Researcher: The surface this nanobody covers is a patchwork of helix, strand and loop on a polymerase beta nucleotidyltransferase domain-containing protein from Thermoproteaceae.

The target sequence is: MRLVYRIDVETALERIRPILSKRRLAVLFGSALYSQEVHDIDILIDGRDLEEALRLAAELELAIRAPADVVPLELAPPCLVAEALAKGVIITADPDYLDGAAYLAVGQCQDLLLKLREVGIIL

The starting nanobody is: EVQLVESGGGLVQPGGSLRLSCAASGRTFIINAMGWFRQAPGKGRELVASIIDYNDSTYYPDSVEGRFTISRDNAKRMVYLQMNSLRAEDTAVYYCAAERGGVGSGEYDYWGQGTQVTVSS

A model of the two together, with the target as the first chain:
């Protein structure tokens, strides 16, 4: 059983922005874009350091008093990254890093979808 | 759920100035960029100014650069377009628009109803 939290996402963003301001990339994605009742707040960050991501998630959770999930971009599925970068709220970004990450994720996601179509899993 | 309402349009003589305002309401935190577009009769919509939320980077096409300035007031959830040295060719309906999310798709998801600007002697 998972708890649902009612979160004022604008206020949450104000509280977490200073914590995330040093990142090369931080993007809000997931259900908080569409609802104030969520299981957690989802954040995509630069890099591949899972231990750092877990520590950051704990820090964010304290700031917003609700669960936070921090996903390193290099450990995430490419289509998840592509959608997060396409539809998410950019909290902070180095523009060159963002452009490179988006280009790579879109290409990797399109390649995966093509392969799935070739083997008959999707149309 | 973002609503945009433009104001400030009107009739102005060539060489004059106007300032357009755009009030944003609703879930404005989802907006990554704001823009001003214009549409003259029988023509497509043309971007004339944009500003990116996270770094305030601005863009203007050559046709208005140096004459138009986009700015914003985050406390009031307002975006402005200062238009100086107006010409007859600037006559159009001006729209405020907002881009949800993402790396520069160029797709603006939210639109106001527009405000008429007429530059005429």
């Amino acid at each position: 059983m998972r708890l649902v939290y009612r979160i004022d996402v604008e206020t949450a963003l104000e509280r977490i922005r200073p914590i995330l301001s040093k990142r090369r990339l931080a993007v809000l994605f997931g259900s908080a874009l569409y609802s104030q009742e969520v299981h957690d707040i989802d954040i995509l960050i630069d890099g591949r350091d899972l231990e750092e991501a877990l520590r950051l998630a704990a820090e964010l959770e304290l700031a917003i008093r609700a669960p936070a999930d921090v996903v390193p971009l290099e450990l995430a599925p490419p289509c998840l990254v592509a959608e997060a970068l396409a539809k998410g709220v950019i909290i902070t970004a180095d523009p060159d890093y963002l452009d490179g990450a988006a280009y790579l994720a879109v290409g990797q996601c399109q390649d995966l979808l093509l392969k799935l179509r070739e083997v008959g899993i999707i149309l | 759920e973002v609503q945009l309402v433009e104001s400030g349009g009107g009739l102005v003589q060539p060489g004059g100035s106007l300032r357009l305002s755009c009030a944003a309401s609703g879930r404005t935190f989802i907006i990554n960029a704001m823009g001003w577009f214009r549409q003259a009769p029988g023509k497509g919509r043309e971007l004339v100014a944009s500003i990116i939320d996270y770094n305030d980077s601005t863009y203007y096409p050559d046709s208005v650069e140096g004459r138009f300035t986009i700015s914003r007031d985050n406390a009031k959830r307002m975006v402005y377009l200062q238009m100086n040295s107006l010409r007859a060719e600037d006559t159009a309906v001006y729209y405020c628009a907002a881009e949800r999310g993402g790396v520069g798709s160029g797709e603006y998801d939210y639109w106001g109803q527009g405000t008429q600007v007429t530059v005429s002697s």

How do they meet?

Modeller: Every structure and binding outcome here is a computed prediction, not a measurement. Numbering runs sequentially along each chain, without an antibody scheme. In the binder's CDR1, R27 lies against target Y34, F29 covers target V9, E10 and L13, and N32 hydrogen-bonds to the target backbone at G88 and I90. CDR2 reaches the same strand, CDR3 meets the target around L85, and framework R77 forms a salt bridge with target E10.

Researcher: All replacements are in the binder. What does Y54F in CDR2 do?

Modeller: Predicted affinity is much lower, so the start remains the working design. Y54 rests on target I90 and A93, while the phenylalanine version has no reliable pose. Only a hydroxyl is removed, and the contacts do not explain why that matters so much.

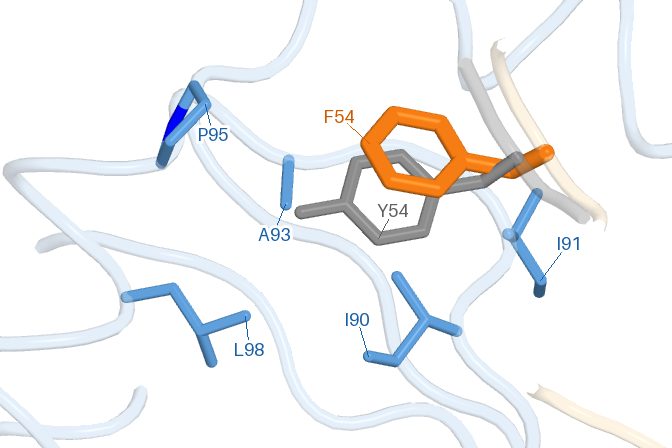
Y54F overlaid on the earlier pose near target I90 and A93, with the old side chain gray, the new one orange and target residues blue. Throughout, dashed lines are the polar contacts of just the one model drawn; the description keeps to bonds found in a majority of the models.

Researcher: What about D53N, next door?

Modeller: It is predicted to boost binding and enters the working design. Neither residue holds a steady contact with the target, so any benefit from removing the negative charge is presumably indirect.

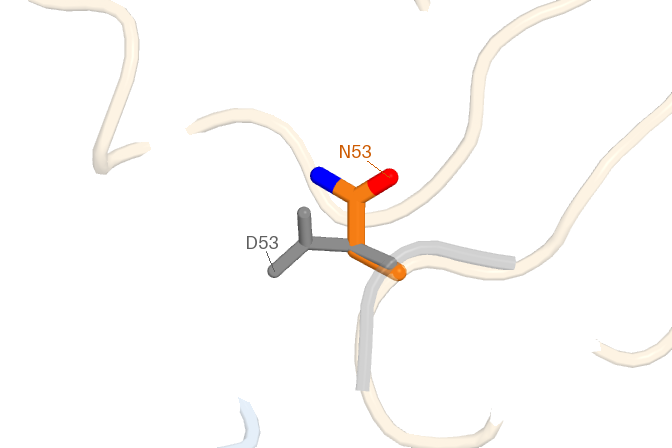
D53N, with no target residue close enough to draw.

Researcher: And E99R+V103Y in CDR3?

Modeller: Predicted affinity is much higher, and both are carried forward. In the D53N design, V103 only grazes target I90 and L98. Y103 lies across target L85, L98, D99 and A102, hydrogen-bonds to D99 and pairs backbones with L85. Binder Y54 also gains target T92. Tyrosine seems suited to this patch, offering a ring for the nonpolar residues and a hydroxyl for the aspartate. Binder position 99 has no steady contact before or after, but the pair's effects cannot be separated.

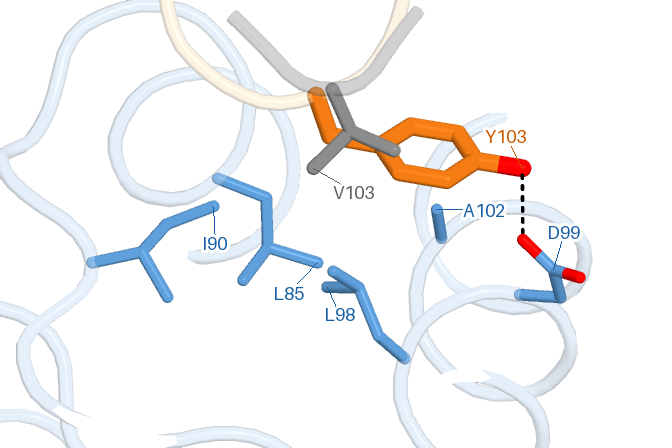
V103Y among target L85, I90, L98, D99 and A102.

Researcher: How does N32F+Y103R fare?

Modeller: The pair is predicted to diminish binding sharply and is dropped. No dependable pose emerges. Phenylalanine cannot make the side-chain hydrogen bonds that N32 offers target G88 and I90, and arginine puts a charge where Y103 covers leucines. Either could be responsible.

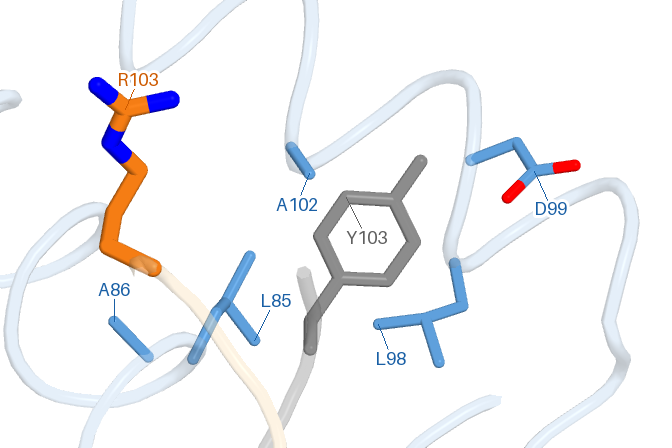
Y103R overlaid on the earlier pose near target L85, L98, D99 and A102.

Researcher: What happens with G101A in CDR3?

Modeller: Predicted affinity is lower, so glycine stays. Both residues just brush target A86, which explains little. The loop may need glycine's backbone freedom.

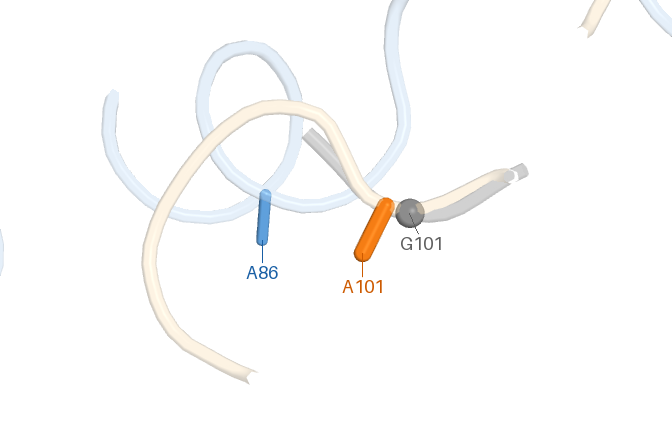
G101A beside target A86.

Researcher: And F29G+Y54D?

Modeller: Together they are predicted to diminish binding greatly, and neither is kept. F29 covers target V9, E10 and L13, and Y54 covers I90, T92 and A93. With both rings gone, the pose is uncertain. Lost nonpolar packing is a plausible cause, though neither replacement is isolated.

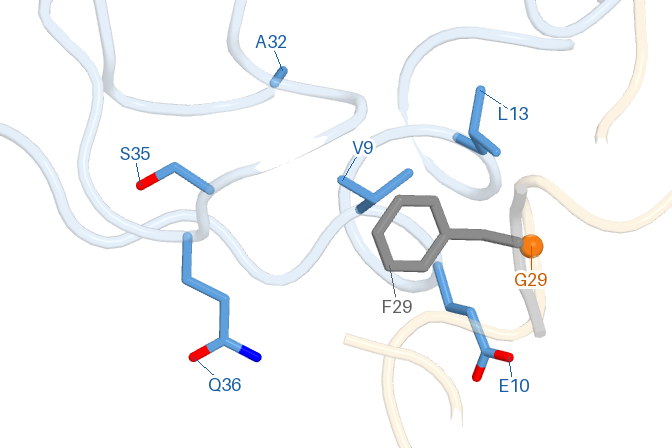
F29G near target V9, E10 and L13.

Researcher: What does Y54S do on its own?

Modeller: Predicted affinity is far lower, and tyrosine stays. Serine still touches target I90 but loses T92 and A93. It has a hydroxyl, but seems too short to span this strand.

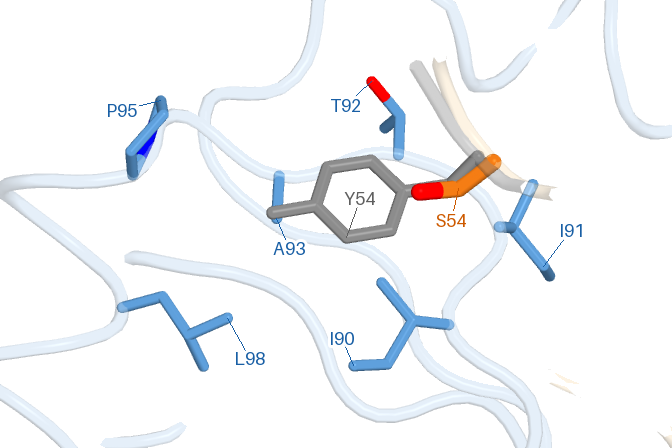
Y54S beside target I90, T92 and A93.

Researcher: How about T28E in CDR1?

Modeller: It is predicted to diminish binding strongly and is set aside. Either residue only skims target E10, but the neighbors shift. Binder R27 loses its backbone hydrogen bond to target L33 and its packing on Y34, instead bonding to Q36 and approaching the like-charged R6. Binder F29 loses target L13, while binder I30 gains L33. Repulsion between the new glutamate and E10 may displace the loop.

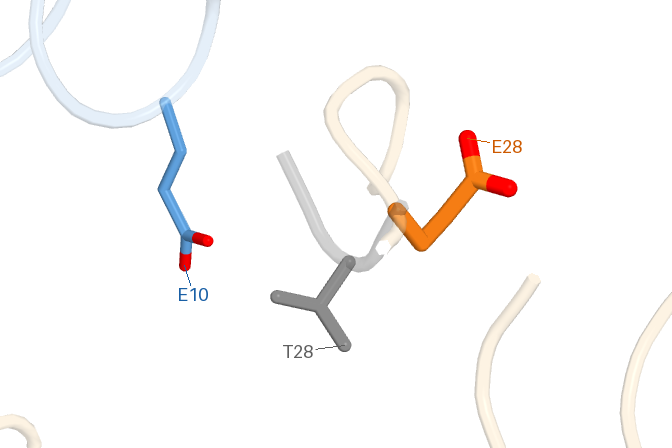
T28E beside target E10.

Researcher: What is the result of Y103G?

Modeller: Predicted affinity is much lower, so Y103 remains. Glycine hardly reaches target L85 and A102, and loses L98 and D99. Binder G102 switches its backbone bond from target A86 to L85, and binder R100 loses its hydrogen bond to the target L33 backbone. Binder F29 and N32 gain packing on target V89 and I90, respectively, apparently without compensating. This isolates position 103 and suggests that its side chain anchors CDR3.

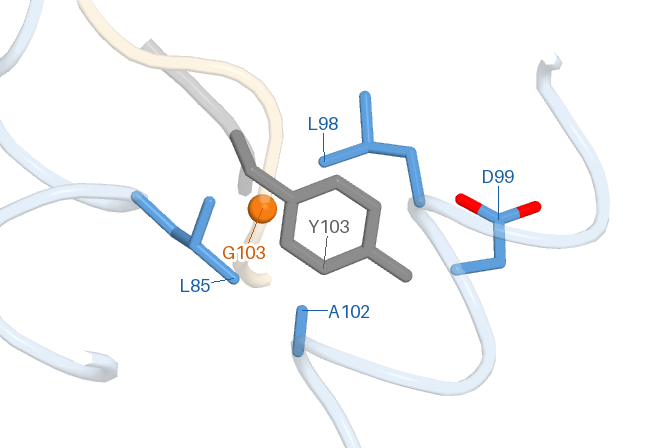
Y103G near target L85, L98, D99 and A102.

Researcher: And Y54R?

Modeller: The prediction is for far lower affinity, leaving the working design unchanged. Arginine reaches target I90, T92 and A93 just as tyrosine does, though binder R100 loses its bond to target L33. Reach alone seems insufficient. Considering phenylalanine and serine too, I infer that this site prefers an uncharged ring and a hydroxyl together.

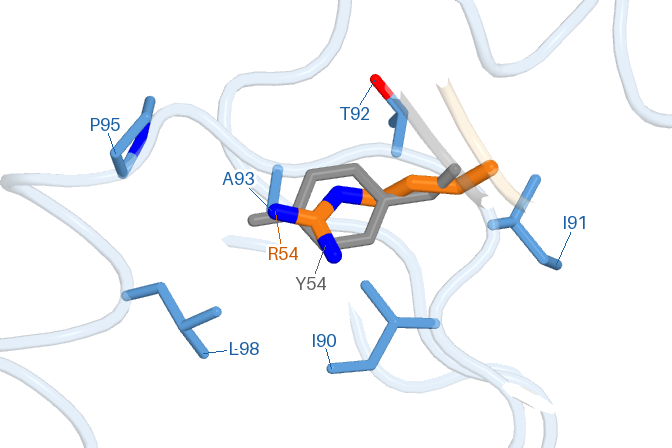
Y54R against target I90, T92 and A93.

Researcher: What comes of R100N+Y103L?

Modeller: This design is predicted to diminish binding substantially and is not kept. R100 bonds to the target L33 backbone and lies against Y34, whereas the shorter asparagine makes no lasting contact. L103 retains the backbone bond to target L85 and packs against L98 and A102, but loses the L85 packing and all contact with D99. Both losses may contribute.

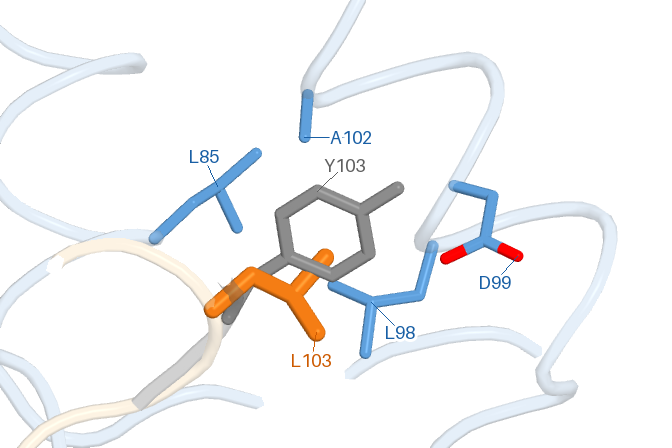
Y103L among target L85, L98, D99 and A102.

Researcher: What about F29R+G102F?

Modeller: Predicted affinity is drastically lower, and both are discarded. No trustworthy pose is found. Arginine brings charge to F29's place against target V9 and L13, while phenylalanine adds bulk where G102 pairs backbones with target A86. Either might disrupt the fit.

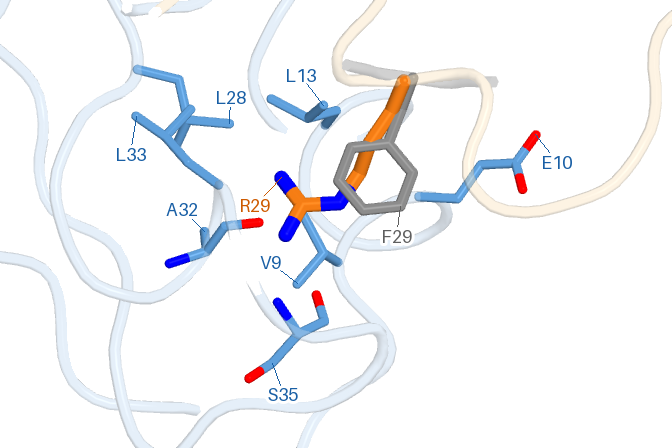
F29R overlaid on the earlier pose near target V9, E10 and L13.

Researcher: And I52E in CDR2?

Modeller: Predicted affinity is higher, and E52 joins the working design. Neither isoleucine nor glutamate steadily touches the target. Binder R27 gains packing on target S35, but how this replacement would bring that about is unclear.

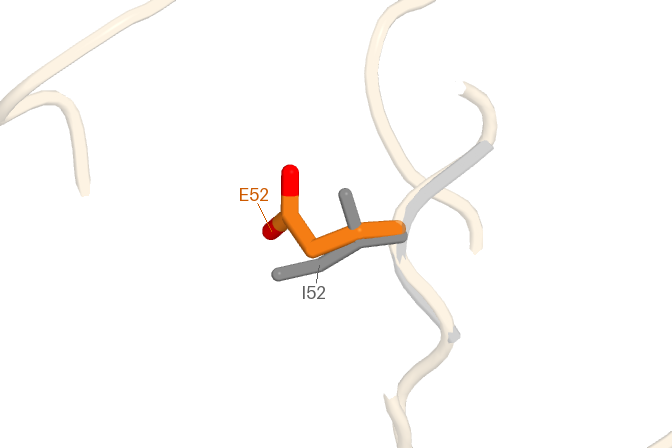
I52E, with no target residue close enough to draw.

Researcher: How does I30V+N55M do?

Modeller: The pair is predicted to diminish binding, so neither is adopted. Position 30 only brushes target L33 and V89 either way. M55 settles against target P95, which N55 scarcely reaches, but binder R27 loses target S35. An added contact need not mean a better design, and the cost cannot be assigned to one replacement.

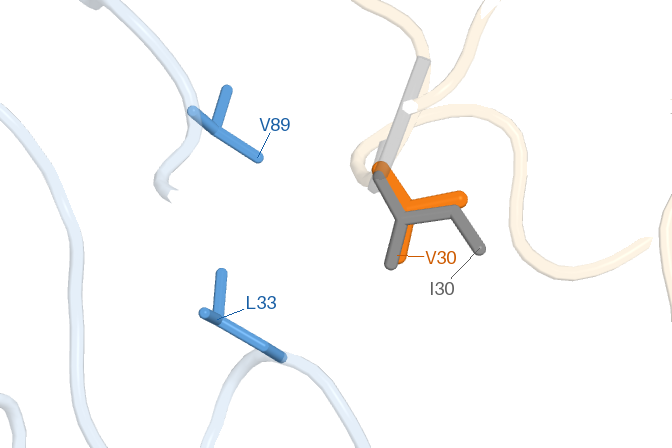
I30V beside target L33 and V89.

Researcher: What does F29W+Y103G give?

Modeller: Much lower predicted affinity, and the working design stands. W29 keeps F29's contacts with target V9, E10, L13 and Q36, adding S35 and a hydrogen bond to the A32 backbone. G103 has no steady contact. Binder G102 bonds to target L85 and binder N32 gains packing on I90, while binder R27 loses S35. Y103G alone is already predicted to be costly, so tryptophan fails to rescue it, but its own effect is unknown.

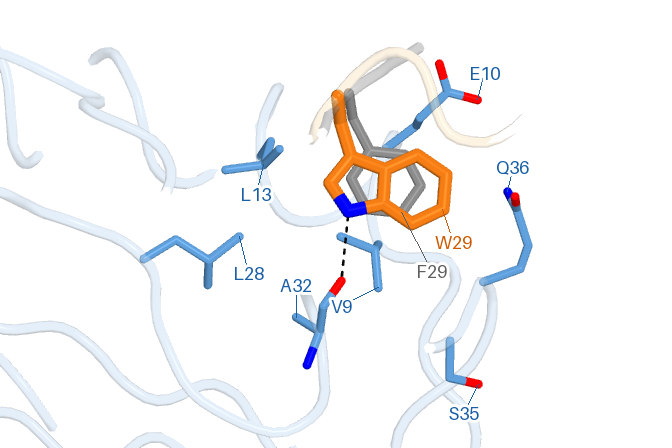
F29W among target V9, E10, L13, A32, S35 and Q36.

Researcher: Which design is best overall?

Modeller: The one carrying I52E+D53N+E99R+V103Y. Its predicted affinity is much higher than the start's, and its interface is modelled with confidence.

Its sequence is: EVQLVESGGGLVQPGGSLRLSCAASGRTFIINAMGWFRQAPGKGRELVASIENYNDSTYYPDSVEGRFTISRDNAKRMVYLQMNSLRAEDTAVYYCAARRGGYGSGEYDYWGQGTQVTVSS

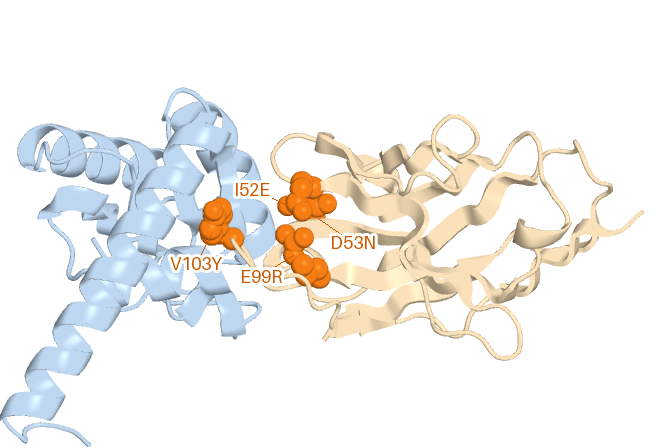
The final complex, with the target pale blue, the binder pale orange and side chains that differ from the start as orange spheres.

Researcher: What does this target want from a binder?

Modeller: The predictions favor tyrosine at binder position 103, covering target L85, L98 and A102 and bonding to D99, and at 54, spanning target I90, T92 and A93. The favored design also has an aromatic F29 against target V9 and L13, a polar N32 bonding to the backbone at G88 and I90, arginines at 27 and 100 beside target L33 and Y34, and R77 paired with E10. Support for those comes from contacts or paired replacements, so it is less direct. Outside the contact surface, E52 and N53 are favored for unclear reasons.

The predictions also favor keeping glycine at binder 101 and, more tentatively, at 102, where the backbone meets target A86. They argue against a negative charge at binder 28 near target E10, against removing the side chain at 103, and against replacing Y54, even with phenylalanine.